# Nanobody variants against a Kp4 domain-containing protein

The starting design is a 120-residue nanobody (VHH) that sits across helices and loops of a killer toxin Kp4 domain-containing protein from leotiomyceta. The target sequence may represent one domain of that protein.

Target: MKPTTILTALALGLTTPLALAKNCNGSLHYCGRGLLNKGNYYDQIVTALSEKGQTVDDIHIHESLFYCKSNGDITFQSYCAAGCEGGGAGNSDYCG

Starting design: QGQLVESGGGLVQPGGSLRLSCADAGSTFSLSDVGWYRQAPGKERELVARIDDDGLAVYADFVKGRFTISRDNAKSTLYLQMNSLKPEDTAMYYCAKSESPWGLRSRVYWGQGTRVTVSA

The two are predicted to dock like this:
């Protein structure tokens, strides 16, 4: 399981996954692209895609929709074949 | 609001090339994600490539290095260079612009499409 977001506030080199990007909001859905902008979700996205047998490449990483659990971990929901779009602050993202 | 107009489609033989263009008459091109999509008869529309306002591009797996997306913000124009075309690339090609103004839901605008036919 992973990770971890790493936006360090101050920790020197010993921080690991405390990326300073904020955790995603529980119960919302996010485009992979949006998660990458929020924080260090790359490894979690790769893991989530792999767990569901999805291709792991740049377009699936950026254009898939993920569910954010209450602890900030994500799970894969769907690949958006017509692109993934932002839902706006406080709202889930969606497939085009 | 902005209208997107695609051009550059046509009939080509396998292995040939085409360059698609998409001109945006609207005012938000440089702030938007833009992309090319395609739809073959009887199939669902699928993303071919998308490029964000900083120039980061992602490509569908079936592209395999054959297509290059690019944008010219000064001309409000999106391009798709398509090389090594295959019959499987036959489809209507659409451009789309996704506006996402400061924390609001994306608005997606579509062109009417340009047809690409690849046949022996």
């Amino acid at each position: 399981m992973k990770p971890t977001t790493i936006l360090t506030a101050l920790a020197l080199g010993l921080t690991t996954p405390l990326a300073l990007a904020k955790n995603c909001n529980g119960s919302l859905h996010y485009c992979g692209r949006g998660l990458l902008n929020k924080g260090n979700y790359y490894d979690q996205i790769v893991t989530a895609l792999s767990e569901k047998g999805q291709t792991v490449d740049d377009i699936h990483i950026h254009e898939s929709l993920f569910y954010c659990k209450s602890n900030g971990d994500i799970t894969f929901q769907s690949y958006c074949a017509a692109g993934c779009e932002g839902g706006g602050a406080g709202n889930s993202d969606y497939c085009g | 609001q902005g209208q997107l107009v695609e051009s550059g489609g046509g009939l080509v033989q396998p292995g040939g090339s085409l360059r698609l263009s998409c001109a945006d008459a609207g005012s938000t091109f440089s702030l938007s994600d833009v992309g090319w999509y395609r739809q073959a008869p009887g199939k669902e529309r699928e993303l071919v490539a998308r490029i964000d306002d900083d120039g980061l591009a992602v490509y569908a797996d079936f592209v395999k290095g054959r297509f290059t997306i690019s944008r010219d913000n000064a001309k409000s124009t999106l391009y798709l260079q398509m090389n090594s075309l295959k019959p499987e690339d036959t489809a209507m090609y659409y451009c789309a612009k996704s506006e996402s103004p400061w924390g609001l839901r994306s608005r997606v605008y579509w062109g009417q499409g340009t047809r690409v036919t690849v046949s022996a």

Numbering runs sequentially along each chain rather than by an antibody scheme. All structures and outcomes here come from computational prediction, and none from a laboratory measurement.

The binder's CDR3 lies along the target's glycine-rich loop from Glu85 to Ala89, making backbone hydrogen bonds with it. In CDR2, binder Arg50 forms salt bridges with target Glu63 and Glu85, while binder Val58 rests against a helix. Binder Asp33, in CDR1, pairs with target Arg33. The framework takes part too, with binder Tyr37 against target Ala82 and binder Leu47 against target Ile59 and Glu63.

Each round mutates the template, meaning the best binder design so far, and is judged against it.

## Round 1

What does p.Tyr59Arg + p.Leu104Val + p.Arg105Phe do to the starting design?

Result: The combination is predicted to impair binding and is set aside. In the template, CDR2 Tyr59 grazes target Ile59, while in CDR3, Leu104 brushes target Gly88 and Arg105 lies against target Gly87 and Tyr94. The variant cannot be placed reliably, so its contacts are unknown, and no single mutation can be blamed.

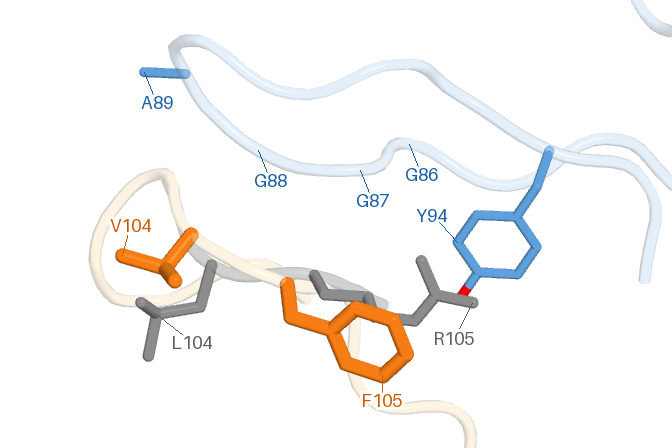
Binder p.Arg105Phe and p.Leu104Val, with old side chains in gray and new ones in orange, beside target Gly86 to Ala89 and Tyr94 in blue. Only one of the repeated predictions is pictured each time, with dashes for its possible hydrogen bonds; the description keeps to bonds found in a majority of the models.

## Round 2

How does the design respond to p.Ser106Ala in CDR3?

Result: The modelled interface deteriorates sharply, and serine stays. The backbone of binder Ser106 hydrogen-bonds with target Gly86 and Tyr94, and its hydroxyl also reaches the Gly86 backbone. Alanine lacks that hydroxyl, which may help pin CDR3 to the loop, although the variant gives no dependable pose to confirm this.

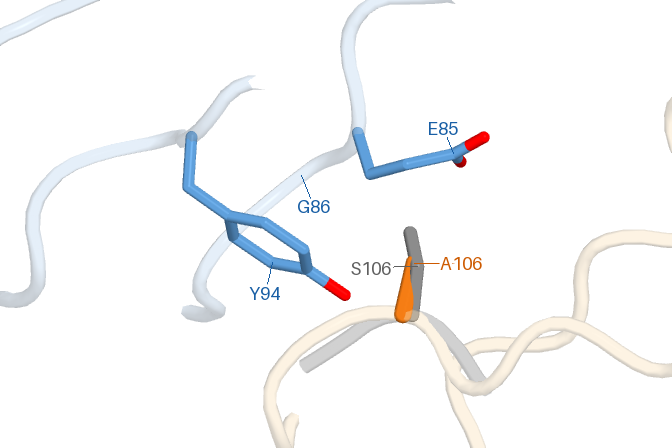
Binder p.Ser106Ala, overlaid on the template's pose, with target Glu85, Gly86 and Tyr94.

## Round 3

What follows from p.Arg105Pro, next door in CDR3?

Result: It is predicted to impair binding severely, leaving the template unchanged. Binder Arg105 rests on target Gly87 and Tyr94, whereas the proline variant has no trustworthy placement. Proline removes a long, charged side chain and restricts the backbone, and either change might unsettle this particular template.

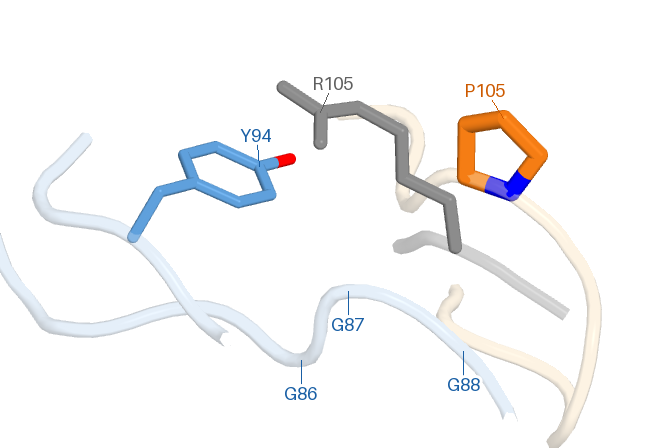
Binder p.Arg105Pro, overlaid on the template's pose, with target Gly86 to Gly88 and Tyr94.

## Round 4

How does CDR3 fare with p.Ser100Tyr + p.Arg105Pro + p.Arg107Thr?

Result: The modelled interface deteriorates greatly, and the set is dropped. Binder Ser100 and Arg107 have no consistent target partners, unlike Arg105, and the variant's position is uncertain. Proline alone causes a large decline on this template, so the added mutations show no sign of compensating.

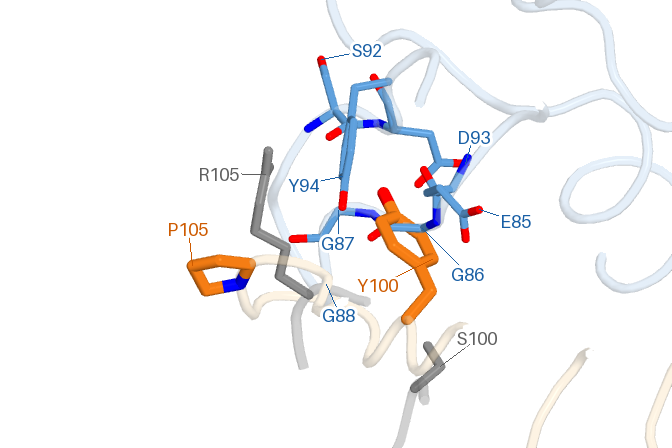
Binder p.Arg105Pro and p.Ser100Tyr, overlaid on the template's pose, with target Glu85 to Gly88 and Ser92 to Tyr94.

## Round 5

What is the effect of p.Tyr59Phe, which removes a hydroxyl from CDR2?

Result: The mutation is predicted to impair binding strongly and is not kept. Binder Tyr59 only skims target Ile59, yet the phenylalanine variant finds no convincing pose. So light a contact does not explain so large an effect.

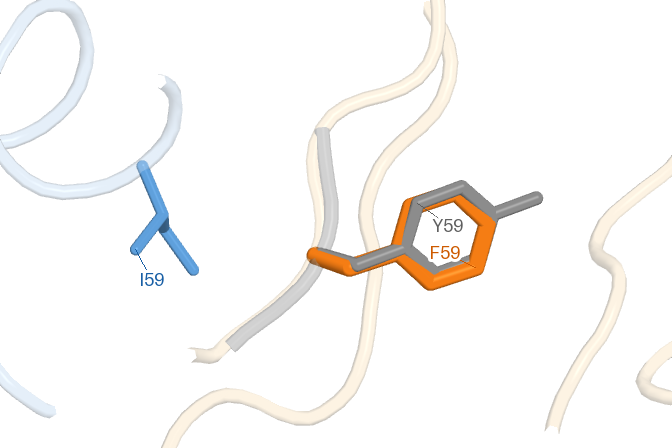
Binder p.Tyr59Phe, overlaid on the template's pose, with target Ile59.

## Round 6

What happens when p.Asp33Met + p.Val58Glu + p.Val108Ile alters all three CDRs?

Result: The modelled interface deteriorates, so the template stands. Binder Asp33 pairs with target Arg33, binder Val58 nestles against target Asp58, Ile59 and His62, and binder Val108 touches target Glu85. The variant's contacts cannot be read with confidence. Methionine cannot make a salt bridge, and glutamate might be repelled by target Asp58, but the mutations' effects are not separated.

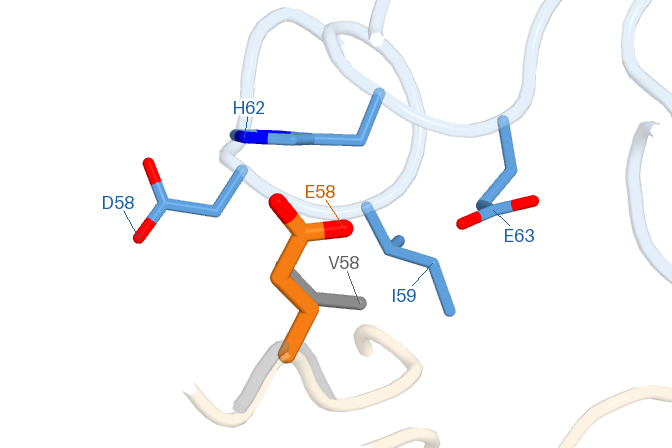
Binder p.Val58Glu, overlaid on the template's pose, with target Asp58, Ile59, His62 and Glu63.

## Round 7

What comes of making a CDR3 side chain polar with p.Leu104Asn?

Result: Predicted binding is essentially unchanged, and the template keeps leucine. Both the old and the new side chain only brush target Gly88. That suggests the interface draws little from hydrophobic character at binder position 104.

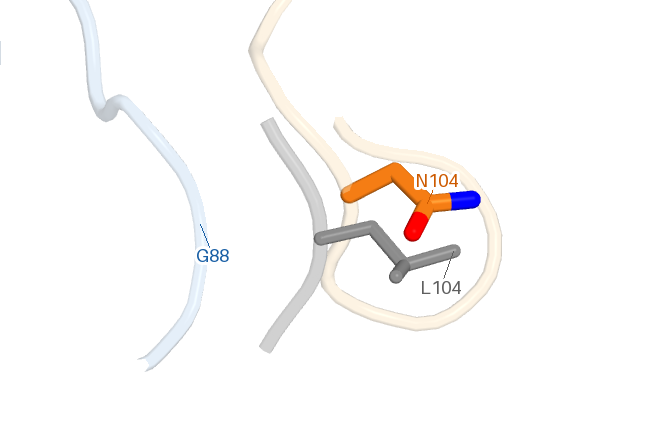
Binder p.Leu104Asn beside target Gly88.

## Round 8

How does p.Val58Tyr in CDR2 compare with the template?

Result: It is predicted to impair binding greatly, and valine remains. Binder Val58 fits against target Asp58, Ile59 and His62, all helical residues. Tyrosine is much larger and may not fit there, though crowding is only an inference because the variant has no reliable pose.

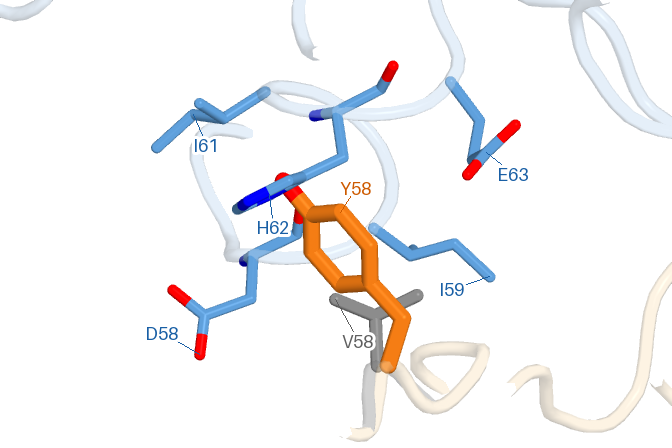
Binder p.Val58Tyr, overlaid on the template's pose, with target Asp58, Ile59 and Ile61 to Glu63.

## Round 9

What does adding a positive charge to CDR3 with p.Ser98Arg do?

Result: The modelled interface deteriorates severely, and the mutation is discarded. Binder Ser98 hydrogen-bonds to target Glu85. Arginine could in principle pair with that carboxylate, but the variant cannot be positioned with confidence. A site within reach of a short serine may have too little room for it.

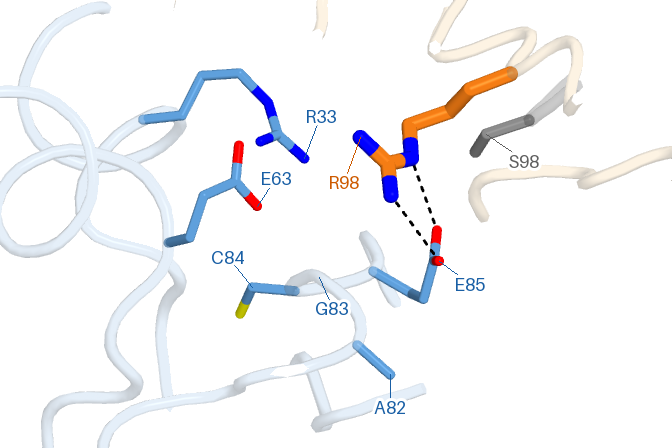
Binder p.Ser98Arg with target Arg33, Glu63 and Ala82 to Glu85.

## Round 10

How does p.Gly103Ser in CDR3 affect the design?

Result: This change is predicted to impair binding sharply, so glycine stays. Binder Gly103 makes a main-chain hydrogen bond with the backbone of target Ala89, while the variant's contacts are unresolved. Glycine permits backbone angles and close approaches that other residues resist, and this pairing may depend on them.

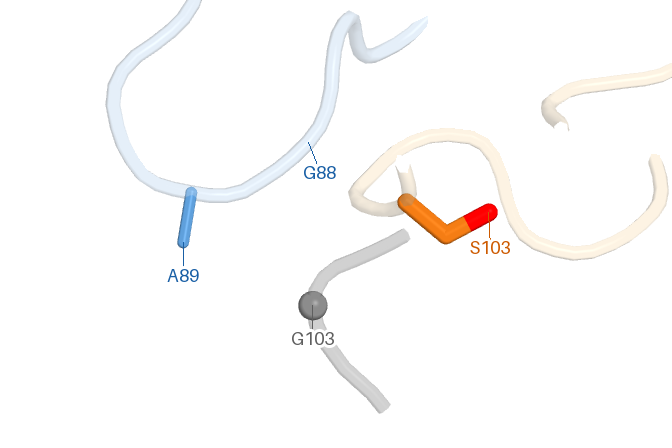
Binder p.Gly103Ser, overlaid on the template's pose, with target Gly88 and Ala89.

## Round 11

What happens with a larger aromatic residue in CDR2, p.Tyr59Trp?

Result: The modelled interface deteriorates, and the starting design remains the template. Binder Tyr59 has only a glancing contact with target Ile59, and the tryptophan variant yields no firm placement. As with phenylalanine, the contacts leave the decline unexplained.

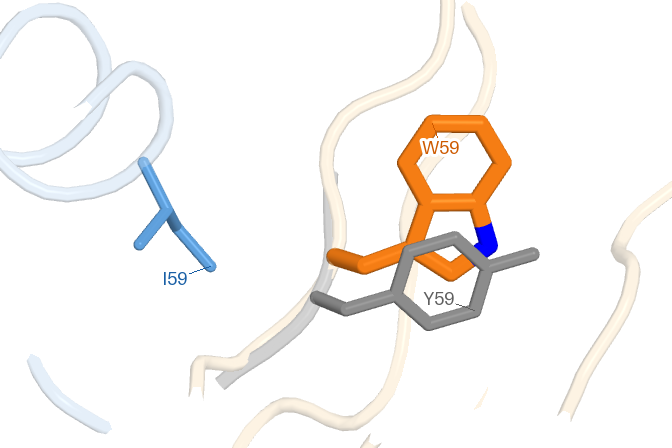
Binder p.Tyr59Trp beside target Ile59.

## Round 12

What is the effect of p.Leu56Phe in CDR2?

Result: It is predicted to improve binding greatly, and the variant becomes the template. Binder Leu56 scarcely reaches target His62, whereas Phe56 settles against both target Asp58 and His62. The broad, flat ring probably covers helix surface that leucine leaves open, extending the patch that binder Val58 already occupies.

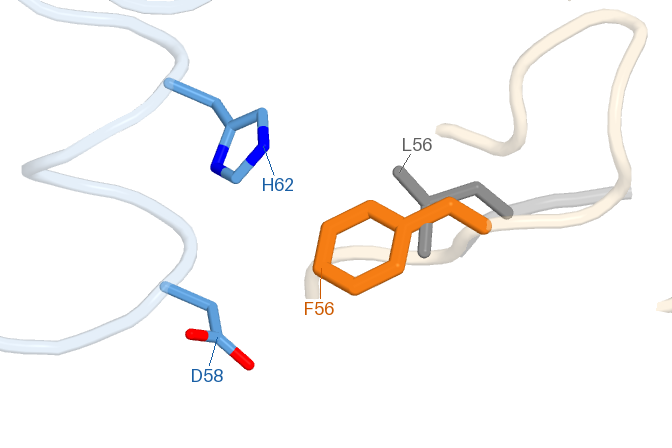
Binder p.Leu56Phe with target Asp58 and His62.

## Round 13

With Phe56 in the template, how does p.Arg105Pro fare?

Result: The modelled interface again deteriorates sharply, and arginine is retained. This time the variant's contacts can be read: binder Pro105 still touches target Gly87 but lacks arginine's contact with target Tyr94. Losing the packing against that ring may contribute to the cost in this template.

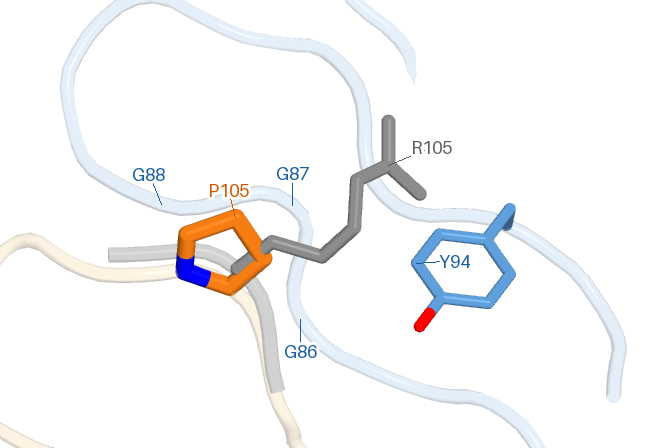
Binder p.Arg105Pro with target Gly86 to Gly88 and Tyr94.

## Round 14

What follows when p.Asp54Gln removes a negative charge from CDR2?

Result: The modelled interface improves, and Gln54 joins Phe56 in the template. Neither aspartate nor glutamine holds a lasting contact with the target, so direct interactions do not account for the gain. Less negative charge might suit a target site rich in acidic residues, or CDR2 might change shape, but both ideas are conjecture.

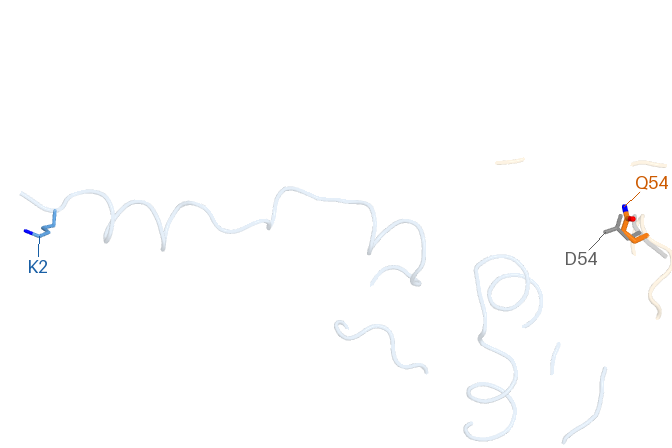
Binder p.Asp54Gln with target Lys2.

## Round 15

What does p.Arg105Pro do in a template carrying both Gln54 and Phe56?

Result: Predicted binding stays about the same, and the template is not replaced. Binder Pro105 again keeps the contact with target Gly87 and gives up target Tyr94, but now binder Ser106 gains a hydrogen bond to target Glu85, which may offset the loss. This template differs from that of round 13 only at position 54, so a mutation's predicted cost can depend on a residue in another loop.

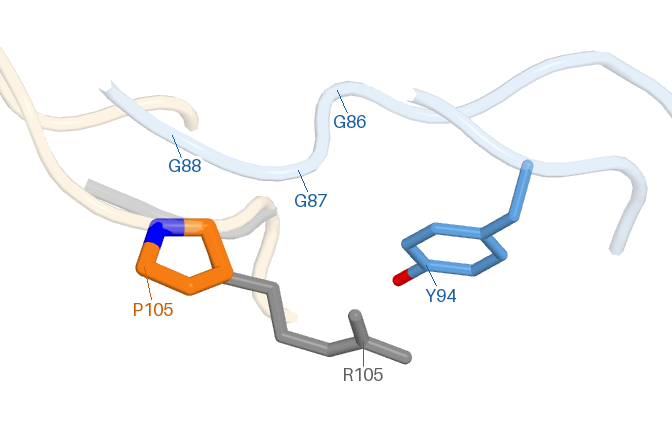
Binder p.Arg105Pro beside target Gly86, Gly87, Gly88 and Tyr94.

## Round 16

How does p.Tyr59Ile + p.Arg105Pro + p.Val108Arg, spanning CDR2 and CDR3, compare?

Result: Together the mutations are predicted to improve binding, and all three enter the template. Where binder Val108 simply rests on target Glu85, Arg108 keeps that packing and adds a salt bridge to it. The arginine also lies against target Gly96 and hydrogen-bonds to the backbone of target Ala82.

Binder Ile59 grazes target Ile59 as tyrosine does, and binder Pro105 retains target Gly87 but not Tyr94. Binder Ser106 trades its side-chain hydrogen bond to the target Gly86 backbone for one to target Glu85. The reach and charge of Arg108 offer a plausible reason for the gain, but no variant tests it alone.

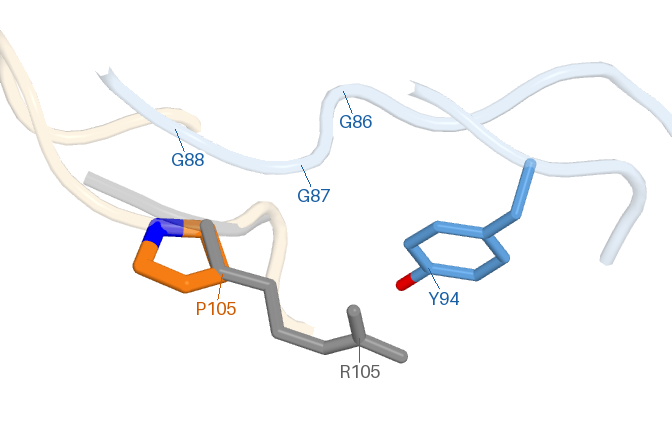
Binder p.Arg105Pro alongside target Gly86 to Gly88 and Tyr94.

## Round 17

What comes of p.Asp33Ser in CDR1?

Result: The modelled interface holds about level, and aspartate is kept. Binder Asp33 forms a salt bridge with target Arg33, while serine has no regular partner. The bridge appears to add little in this template, perhaps because pairing the charges barely repays the cost of taking water away from them.

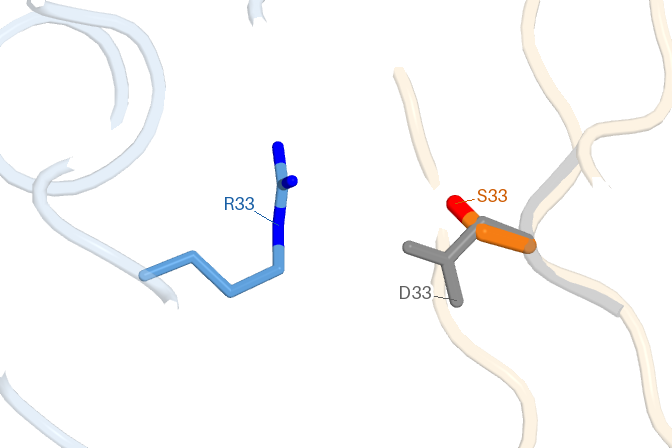
Binder p.Asp33Ser beside target Arg33.

## Round 18

How does the template respond to p.Ser106His in CDR3?

Result: The mutation is predicted to impair binding and is left out. Like serine, binder His106 hydrogen-bonds to target Glu85, lies against target Glu85 and Gly86, and pairs backbones with Gly86. It even adds a hydrogen bond to the Gly86 backbone, so the contacts do not explain the decline. Taken with the alanine result, this suggests a preference for a side chain both small and polar.

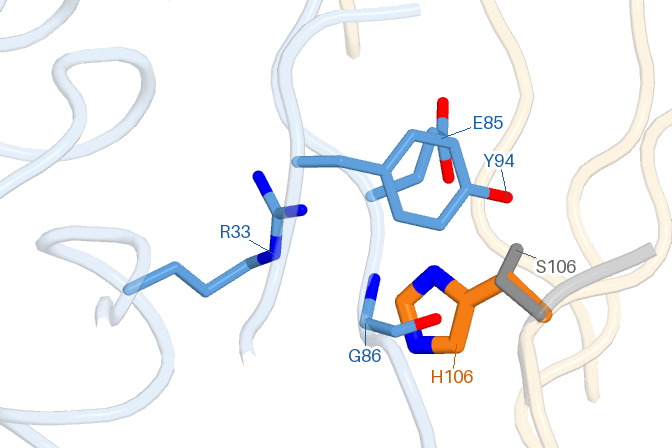
Binder p.Ser106His with target Arg33, Glu85, Gly86 and Tyr94.

## Round 19

What is the effect of p.Ser98Lys in CDR3?

Result: The modelled interface deteriorates greatly, and serine stays. In place of serine's hydrogen bond, binder Lys98 lies against target Glu85, forms a salt bridge with it and hydrogen-bonds to the target Gly86 backbone. Elsewhere, however, binder Asp33 loses target Arg33, binder Phe56 loses target Asp58, and binder Pro105 loses target Gly87. The long side chain probably displaces the binder, which would also fit the arginine result in round 9.

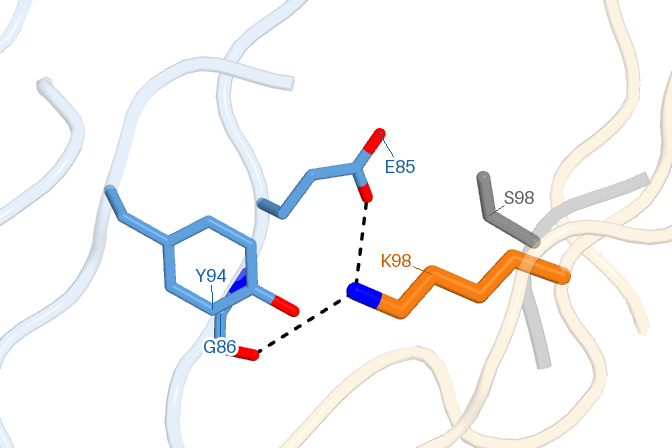
Binder p.Ser98Lys with target Glu85, Gly86 and Tyr94.

## The final design

The best design overall comes from round 16 and carries p.Asp54Gln + p.Leu56Phe + p.Tyr59Ile + p.Arg105Pro + p.Val108Arg. Relative to the start, this set is predicted to improve binding greatly. Its interface is modelled with confidence and also includes a salt bridge from binder framework Lys64 to target Asp57.

Final design: QGQLVESGGGLVQPGGSLRLSCADAGSTFSLSDVGWYRQAPGKERELVARIDDQGFAVIADFVKGRFTISRDNAKSTLYLQMNSLKPEDTAMYYCAKSESPWGLPSRRYWGQGTRVTVSA

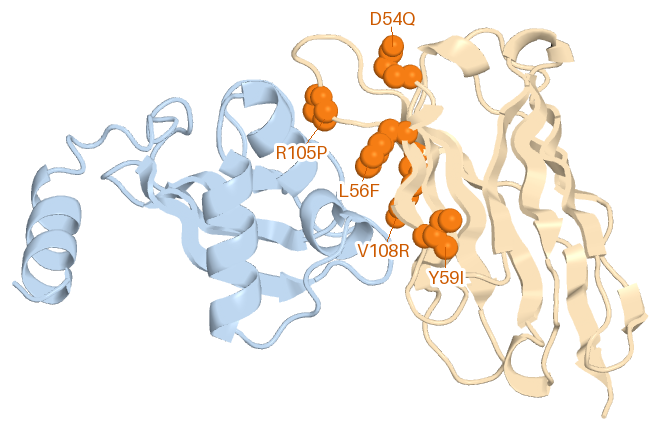
The whole final complex, with the target in pale blue, the binder in pale orange and side chains that differ from the start as orange spheres.

## What this target wants from a binder

At the target helix bearing Asp58, Ile59 and His62, the predictions favor an aromatic phenylalanine at binder position 56, the largest gain from a single mutation, beside a compact valine at 58. They also prefer glutamine to aspartate at binder position 54. Binder Tyr37, Leu47 and Arg50 supply packing and charge pairing in both the starting and final models, though no round tests them.

Along the target loop from Glu85 to Ala89, the predictions favor a closely fitting CDR3, with glycine at 103 and small, hydrogen-bonding serines at 98 and 106. In the best design, target Glu85 is met by both serines and by binder Arg50 and Arg108, although the evidence for Arg108 comes from a combination. Binder positions 33 and 104 appear more forgiving.

The predictions argue against long basic side chains at binder position 98, tyrosine at 58, serine at 103, alanine or histidine at 106, and phenylalanine or tryptophan at 59. Proline at binder position 105 is tolerated only in the designs carrying both Gln54 and Phe56. Overall, they favor added contacts that leave the close fit of CDR3 against the target loop intact.